# Reshaping an antibody interface with ThiS

The target is the bacterial sulfur carrier protein ThiS.

Target sequence: MQIVVNAEQLQLEKEMTLEAFIREKGINPLTIAIEYNYTIVKKEVWSTITLCEGDNLEIVTFVGGGK

Starting antibody Fv, numbered sequentially along each chain: VH: QVQLPESGPRLVKPSETLSLTCSVSGESIETTLATWTWIRQHPGKGLEWIGNINIIEQTYYSPSLKTRLTISIDTSKNQFYLRLNSATAADTAVYYCARILVGKEGYKAVPLGMDVWGQGTTVTVSS VL: DIVMTQSPLSLPVTPGEPASISCRSSQSLLDSKGNNYLDWYLQKPGQSPQLLIYLASNRASGVPDRFSGSGSGTYFTLKISRVEAEDVGVYYCMQSFELPYTFGQGTKVEIK

In silico complex, binder last:
Amino acid sequence: MQIVVNAEQLQLEKEMTLEAFIREKGINPLTIAIEYNYTIVKKEVWSTITLCEGDNLEIVTFVGGGK
Amino acid sequence: QVQLPESGPRLVKPSETLSLTCSVSGESIETTLATWTWIRQHPGKGLEWIGNINIIEQTYYSPSLKTRLTISIDTSKNQFYLRLNSATAADTAVYYCARILVGKEGYKAVPLGMDVWGQGTTVTVSS
Amino acid sequence: DIVMTQSPLSLPVTPGEPASISCRSSQSLLDSKGNNYLDWYLQKPGQSPQLLIYLASNRASGVPDRFSGSGSGTYFTLKISRVEAEDVGVYYCMQSFELPYTFGQGTKVEIK
């Protein structure tokens, strides 16, 4: 199935939760904010969100500056 | 339509805590992908960055103020705050809050400028 | 800390005259994607600062096209093609490449 992550299409081989997706990407969950289908979703609910065909994710890591 | 009025006491006694509130209207802090910031300007001087807070409550402080500084956010009130402990006359300034828009570079949030500013509030630290 | 140095610090102008302000940084503000983390702000007399230019060359919303920014790395320029009376005030560059964010000293633009 296909989802969009930060404006780029991505193929997923299996159905997975948002929490599992973030873990698979190796991203520190404490450093990011996520918009799931244009709504900011808190880390506490990521395990309850199952990614579906056509879902849109915006993942943002805060680092303070442009460096 | 986004507005960032600052509020708080205009006079602070030395050694007391300088406390300011930035009230955000026209958008929700909870749903806005931005960084919220405090800037000050000493009399007759230029602008000085004080610190930032983002929606995941990460804070970044100017090294010169870090030991006395706390910035916090309350999304339910749509406000963010500045507390500067042990105030001295050197803390007399106009204090501004501002919004920093962020852009995305891959997964990284990058600053796109302080595009909305409050009107500023003058704080005098004096006996 | 990245030091931002503006030139000139005072700039008397006649309305209709072009103006140019430069800003130098003690380190490059350029990232690997080609973005320069340099903003320009104007503080009109008695007002809060307002954003003019971000990422060195992008005009902020509502900023007249007589304002333009250019430069890369360590040297940046703000130009006003024809100064208007409402353009008086103090102009600041600021780097957001790394913390702490730092401003230039300001350039006071005033009618001669």
């Amino acid at each position: 199935m296909q989802i969009v992550v930060n404006a780029e299409q991505l193929q997923l081989e299996k159905e997975m939760t948002l929490e599992a997706f973030i873990r698979e990407k190796g991203i520190n969950p404490l450093t990011i904010a996520i918009e799931y289908n244009y709504t900011i979703v808190k880390k506490e609910v990521w395990s309850t969100i199952t990614l579906c065909e056509g879902d849109n994710l915006e993942i943002v890591t805060f680092v303070g500056g442009g460096k | 339509q986004v507005q960032l009025p600052e509020s708080g006491p205009r006079l602070v006694k030395p050694s007391e805590t300088l406390s300011l509130t930035c009230s955000v209207s026209g958008e929700s802090i909870e749903t806005t992908l931005a960084t919220w910031t405090w800037i000050r300007q000493h009399p007759g001087k230029g602008l000085e960055w004080i610190g930032n807070i983002n929606i995941i409550e990460q804070t970044y402080y100017s090294p010169s103020l870090k030991t006395r500084l706390t910035i916090s956010i309350d999304t339910s009130k749509n406000q963010f705050y500045l507390r500067l402990n042990s105030a001295t006359a050197a803390d007399t300034a106009v204090y501004y809050c501002a919004r920093i828009l962020v852009g995305k570079e891959g997964y990284k949030a990058v600053p796109l400028g302080m595009d909305v500013w409050g009107q500023g509030t003058t704080v005098t630290v004096s006996s | 800390d990245i030091v931002m140095t503006q030139s000139p610090l005072s700039l008397p102008v006649t309305p209709g005259e072009p103006a140019s302000i430069s800003c130098r940084s003690s380190q490059s503000l350029l990232d690997s994607k080609g973005n320069n983390y340099l903003d320009w702000y104007l503080q009109k007399p008695g007002q809060s600062p307002q954003l003019l230019i971000y990422l060195a060359s992008n005009r902020a919303s509502g900023v007249p096209d007589r304002f333009s920014g250019s430069g890369s790395g360590t040297y940046f320029t703000l130009k006003i093609s024809r100064v208007e009376a409402e353009d008086v005030g103090v102009y600041y560059c600021m780097q957001s490449f790394e913390l702490p964010y730092t401003f230039g000293q300001g350039t006071k633009v005033e009618i001669k």

All structures and changes in binding described here come from prediction, not measurement.

## CDR-L3 and the heavy-chain loops

Q: What does light-chain F97→Q do in CDR-L3?

A: It is predicted to be harmless. Glutamine stops packing against target G66 but keeps the backbone hydrogen bonds to G66 and K67 and adds another bond to K67, which may compensate. Without a gain, the starting antibody remains the working design.

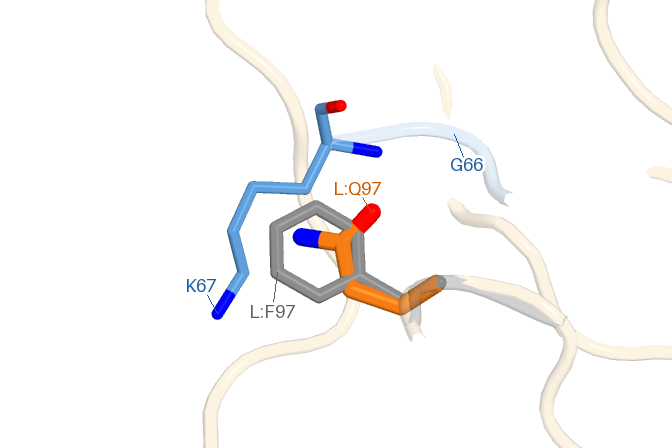
Light-chain F97→Q, overlaid on the new pose, with the old side chain gray, the new one orange and target G66 and K67 blue. Dashes in these pictures mark polar contacts in a single prediction; the text goes by what most predictions agree on, which may be fewer bonds.

Q: How does heavy-chain I56→T fare in CDR-H2?

A: The modelled interface holds steady, and isoleucine stays. It covers target T31, I32, A33 and F62, whereas threonine keeps only F62. A new hydrogen bond from heavy-chain Y60 to that residue's backbone may offset the loss.

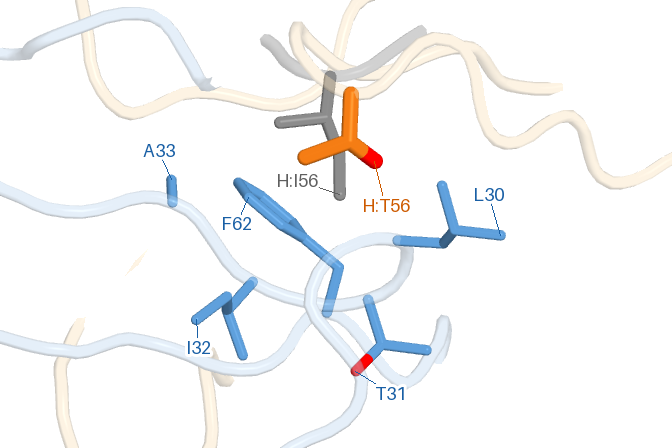
Heavy-chain I56→T beside target L30 through A33 and F62.

Q: What about heavy-chain Y107→F in CDR-H3?

A: The swap is predicted to be harmless but is not kept. Both rings lie against target N6 and both backbones pair with T61, suggesting the hydroxyl is dispensable here.

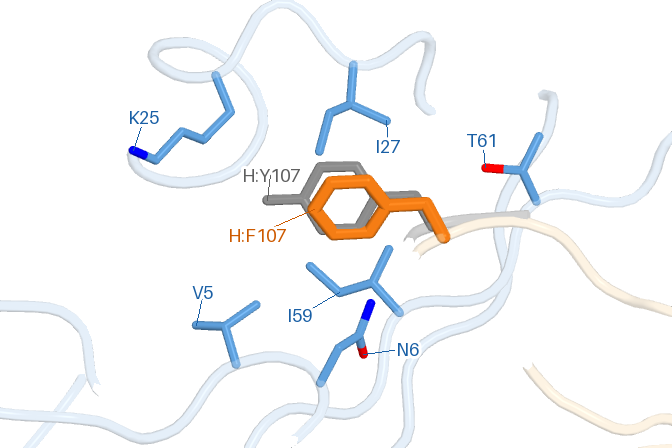
Heavy-chain Y107→F near target N6, I59 and T61.

Q: Back in CDR-H2, what comes of heavy-chain I56→V?

A: Predicted binding is about the same, so isoleucine remains. Valine retains packing only with target A33. As with threonine, broad coverage of this patch appears optional.

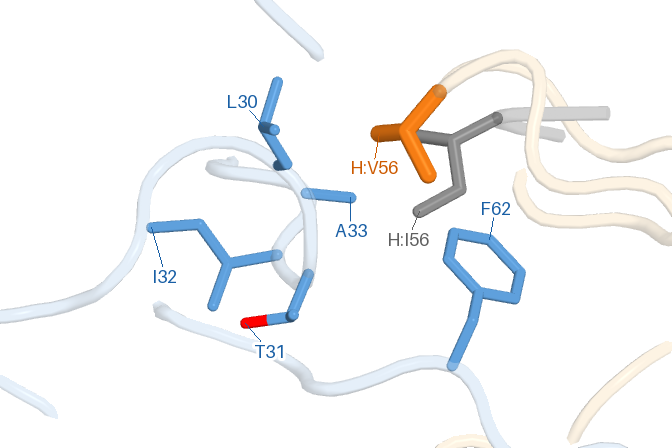
Heavy-chain I56→V with target L30 through A33 and F62.

Q: What follows from heavy-chain Y107→W / light-chain S96→G, in CDR-H3 and CDR-L3?

A: The modelled interface is no better or worse, and neither swap is kept. Tryptophan reaches beyond target N6 to V5, I27 and I59, while glycine preserves serine's backbone bond to G66. However, heavy-chain I55 loses target A33 and I40, possibly cancelling the gain.

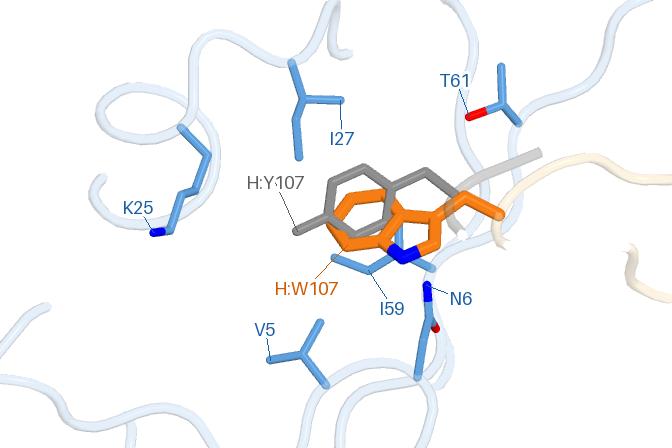
Heavy-chain Y107→W among target V5, N6, I27 and I59.

## Around the target's tail

Q: What is the effect of light-chain Y37→W in CDR-L1?

A: It is predicted to be helpful and joins the working design. Either ring rests against target G66, so the changes lie elsewhere. Heavy-chain A109 gains a backbone bond to target V63, and heavy-chain V110 and P111 settle against target V63 and G64, although heavy-chain I55 and Y60 lose some packing. The larger ring may seat the glycine-rich tail better along CDR-H3.

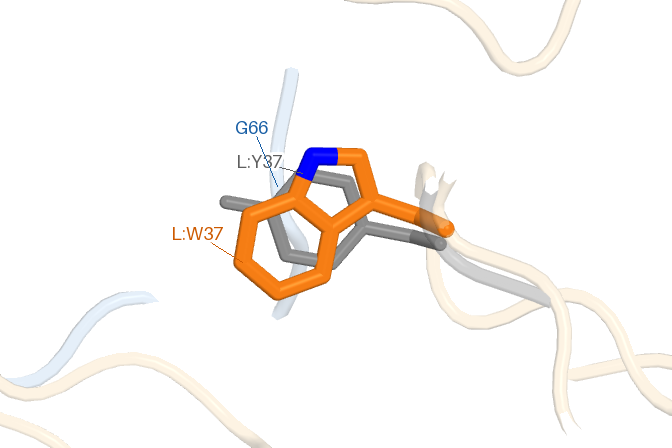
Light-chain Y37→W, overlaid on the new pose, beside target G66.

Q: How does heavy-chain K108→R perform in CDR-H3?

A: The modelled interface deteriorates, so lysine stays. Arginine exchanges packing against target V63 for a hydrogen bond to the G66 backbone. Heavy-chain K104 also loses a salt bridge to target E35, and some contacts with target K42 disappear. Together these losses may outweigh the new contacts.

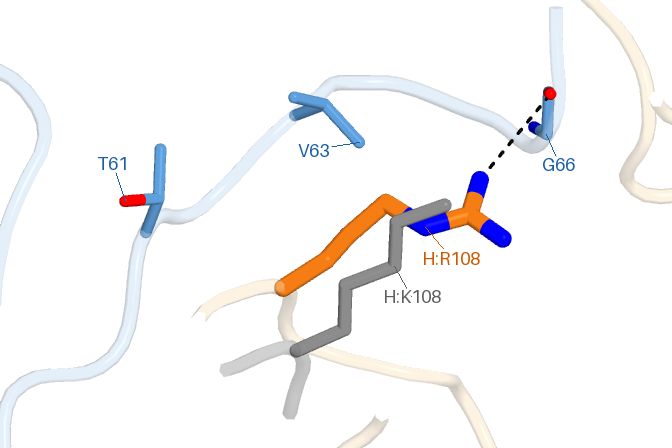
Heavy-chain K108→R with target T61, V63 and G66.

Q: And heavy-chain K108→Y?

A: This variant is predicted to be very harmful and is dropped. Tyrosine leans on target T61 instead of V63, and the CDR-H3 contacts that arrived with light-chain W37 vanish. A rigid ring here probably disturbs the loop's fit against the tail.

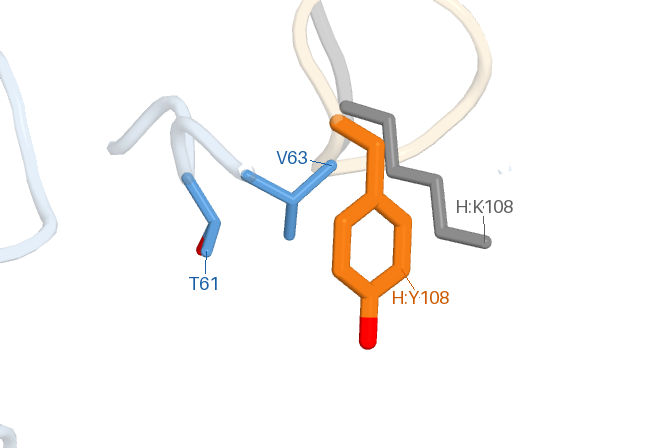
Heavy-chain K108→Y with target T61 and V63.

## Target F62 and the surrounding loops

Q: What does heavy-chain Q58→L do in CDR-H2?

A: It is predicted to be harmful, and glutamine stays. Glutamine grazes target L30, T31 and F62, leucine only F62. Heavy-chain V110 and P111 and light-chain F97 all lose some tail packing, so the cost may be indirect.

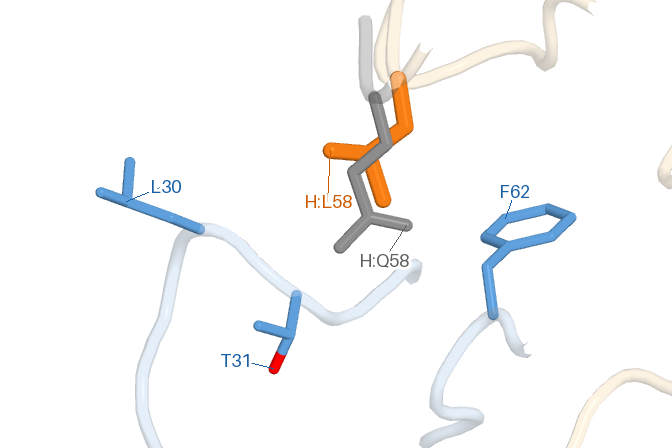
Heavy-chain Q58→L near target L30, T31 and F62.

Q: How about heavy-chain A34→F / light-chain S96→H, in CDR-H1 and CDR-L3?

A: The modelled interface improves, and both swaps enter the working design. Direct contacts do not explain why: alanine brushes target F62, phenylalanine has no lasting contact, and histidine keeps serine's backbone bond to G66. Elsewhere, heavy-chain Y60, Y107 and P111 gain packing with target G64, E58 and V63 respectively, while heavy-chain I55 loosens from target F62 and heavy-chain K108 from target V63. Neither swap can be credited alone.

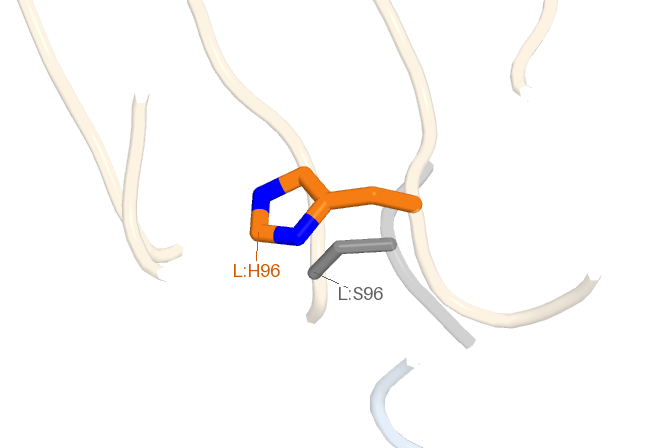
Light-chain S96→H, with no target residue near enough to draw.

Q: In this new setting, what does heavy-chain K108→R do?

A: Now it is predicted to be harmless, though it is not kept. Both side chains only skim target V60, T61 and V63. With lysine's packing already gone, there may be less to lose.

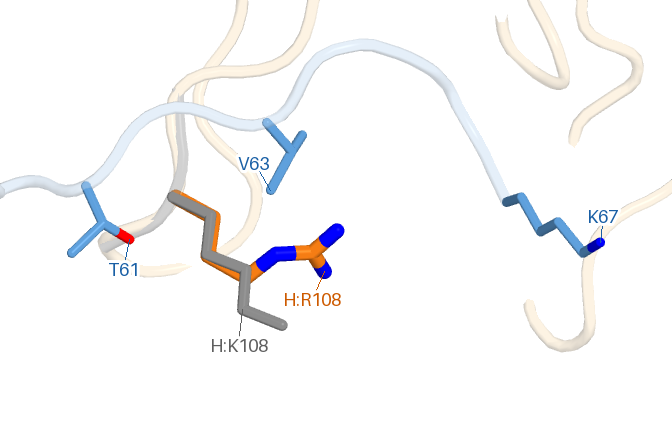
Heavy-chain K108→R near target T61, V63 and K67.

## CDR-H1 and the light-chain loops

Q: What happens with heavy-chain L33→R in CDR-H1?

A: The modelled interface deteriorates, so leucine stays. It nestles against target I40, whereas arginine finds no stable partner, and CDR-H3 loses contacts with target E35 and E58. A charge seems ill suited to this hydrophobic spot, despite new contacts from neighbouring residues.

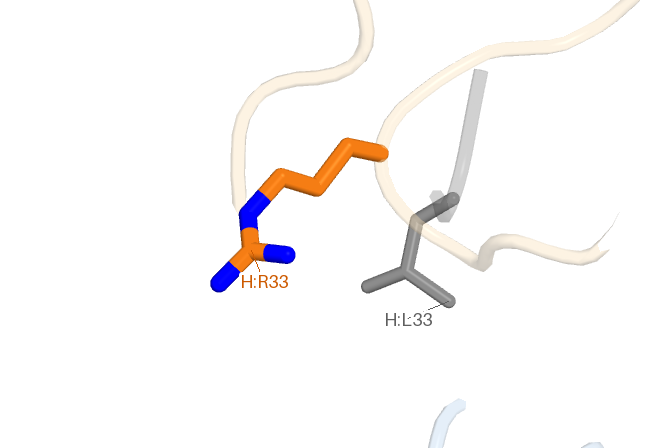
Heavy-chain L33→R, overlaid on the new pose, with no target residue near enough to draw.

Q: What about heavy-chain L33→I / light-chain F97→W?

A: The pair is predicted to be harmful and is discarded. Isoleucine keeps target I40 and adds F62, while tryptophan reproduces phenylalanine's contacts with G66 and K67. Heavy-chain Y107 loses target E58, but the contacts offer no clear explanation.

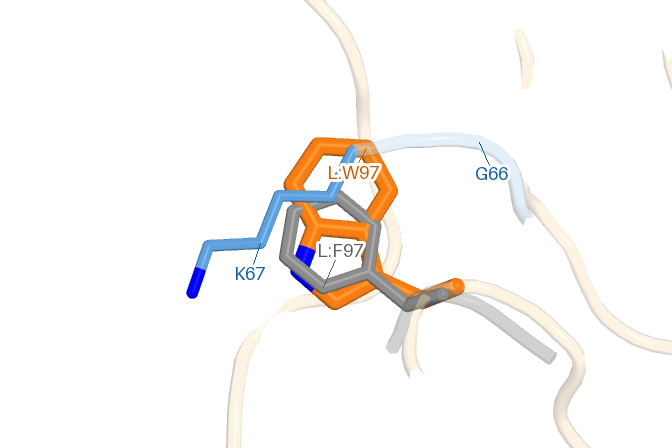
Light-chain F97→W beside target G66 and K67.

Q: How does heavy-chain T35→R / light-chain L99→M fare, in CDR-H1 and CDR-L3?

A: The modelled interface deteriorates, and neither swap is kept. Where threonine grazes target F62, arginine bonds to the V63 backbone. Methionine, like leucine, rests on target G64, but light-chain Y101 loses its packing there. Either swap could be responsible.

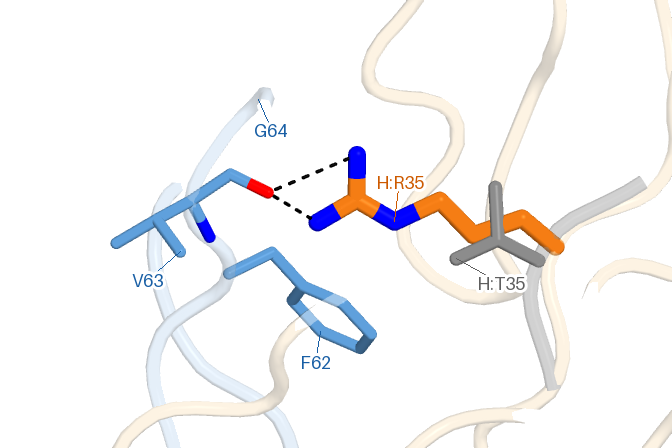
Heavy-chain T35→R with target F62, V63 and G64.

Q: And heavy-chain E30→I / light-chain D31→N, in CDR-H1 and CDR-L1?

A: This variant is predicted to be harmful and is set aside. Asparagine turns aspartate's faint contact with target G66 into a hydrogen bond and packs against K67. Isoleucine, however, forfeits glutamate's salt bridge to target K42. That loss, along with reduced tail packing elsewhere, may outweigh the gains.

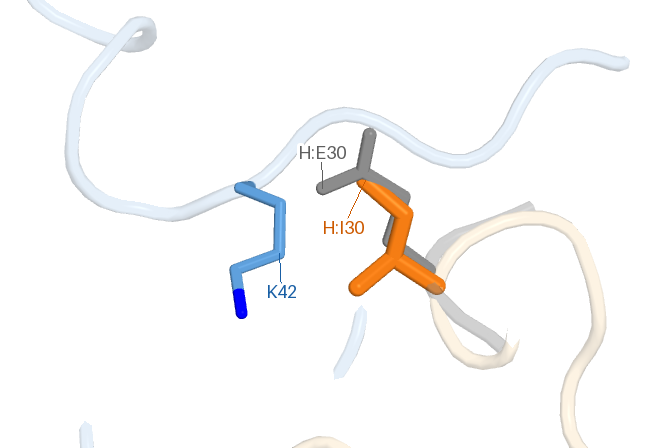
Heavy-chain E30→I near target K42.

## CDR-H3 along the target's strand

Q: What does heavy-chain A109→V do in CDR-H3?

A: It is predicted to be helpful and joins the working design. Valine keeps alanine's backbone bonds to target T61 and V63 and its packing against F62, and also reaches V60. Heavy-chain Y107 gains packing with target V60 and a hydrogen bond to the N6 backbone. Branched and strand-friendly, valine plausibly fills space without upsetting the backbone pairing.

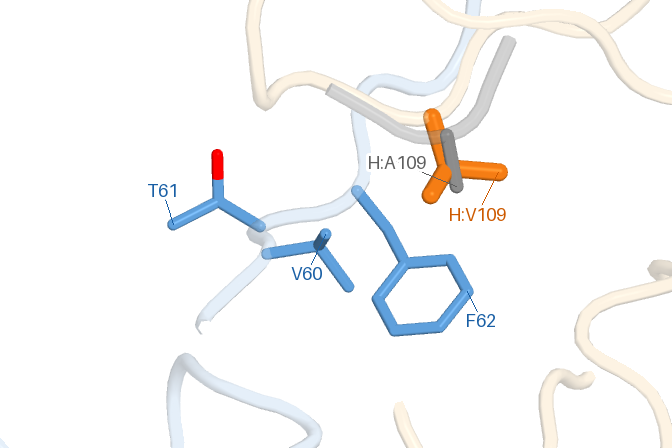
Heavy-chain A109→V with target V60, T61 and F62.

## The whole interface

The best design combines heavy-chain A34→F / A109→V with light-chain Y37→W / S96→H, and its modelled interface is confident and greatly improved over the start.

Final sequence: VH: QVQLPESGPRLVKPSETLSLTCSVSGESIETTLFTWTWIRQHPGKGLEWIGNINIIEQTYYSPSLKTRLTISIDTSKNQFYLRLNSATAADTAVYYCARILVGKEGYKVVPLGMDVWGQGTTVTVSS VL: DIVMTQSPLSLPVTPGEPASISCRSSQSLLDSKGNNWLDWYLQKPGQSPQLLIYLASNRASGVPDRFSGSGSGTYFTLKISRVEAEDVGVYYCMQHFELPYTFGQGTKVEIK

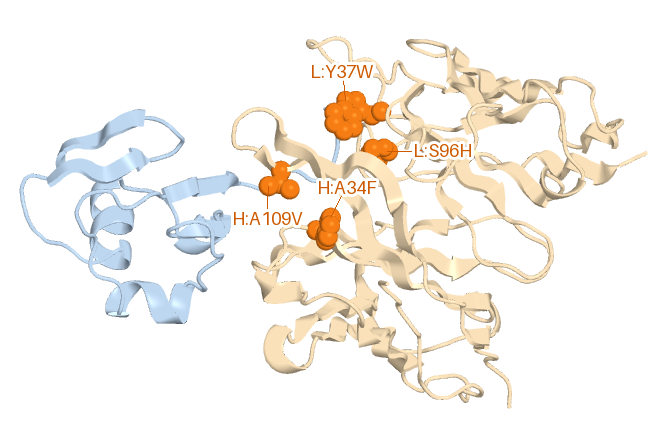
The final complex, with the target pale blue, the binder pale orange and the changed side chains as orange spheres.

The predictions favor a binder that follows ThiS from V60 to K67. Heavy-chain Y107 and V109 pair with the target's backbone, with an aromatic ring at 107 and valine preferred over alanine at 109. Heavy-chain V110 and P111 line the tail, together with light-chain W37, F97, L99 and Y101. Tryptophan beats tyrosine at light-chain 37, while heavy-chain F34 and light-chain H96 are supported only as a pair.

Around this core, hydrophobic heavy-chain L33, I55 and I56 cover the target's I40 and F62 patch, though 56 tolerates smaller residues. Salt bridges join heavy-chain K104 to target E58 and light-chain E98 to target K67.

In the heavy chain, the predictions disfavor arginine at 33, leucine at 58 and especially tyrosine at 108, where arginine is neutral at best. They also suggest caution with any new contact that comes at the expense of packing along the tail.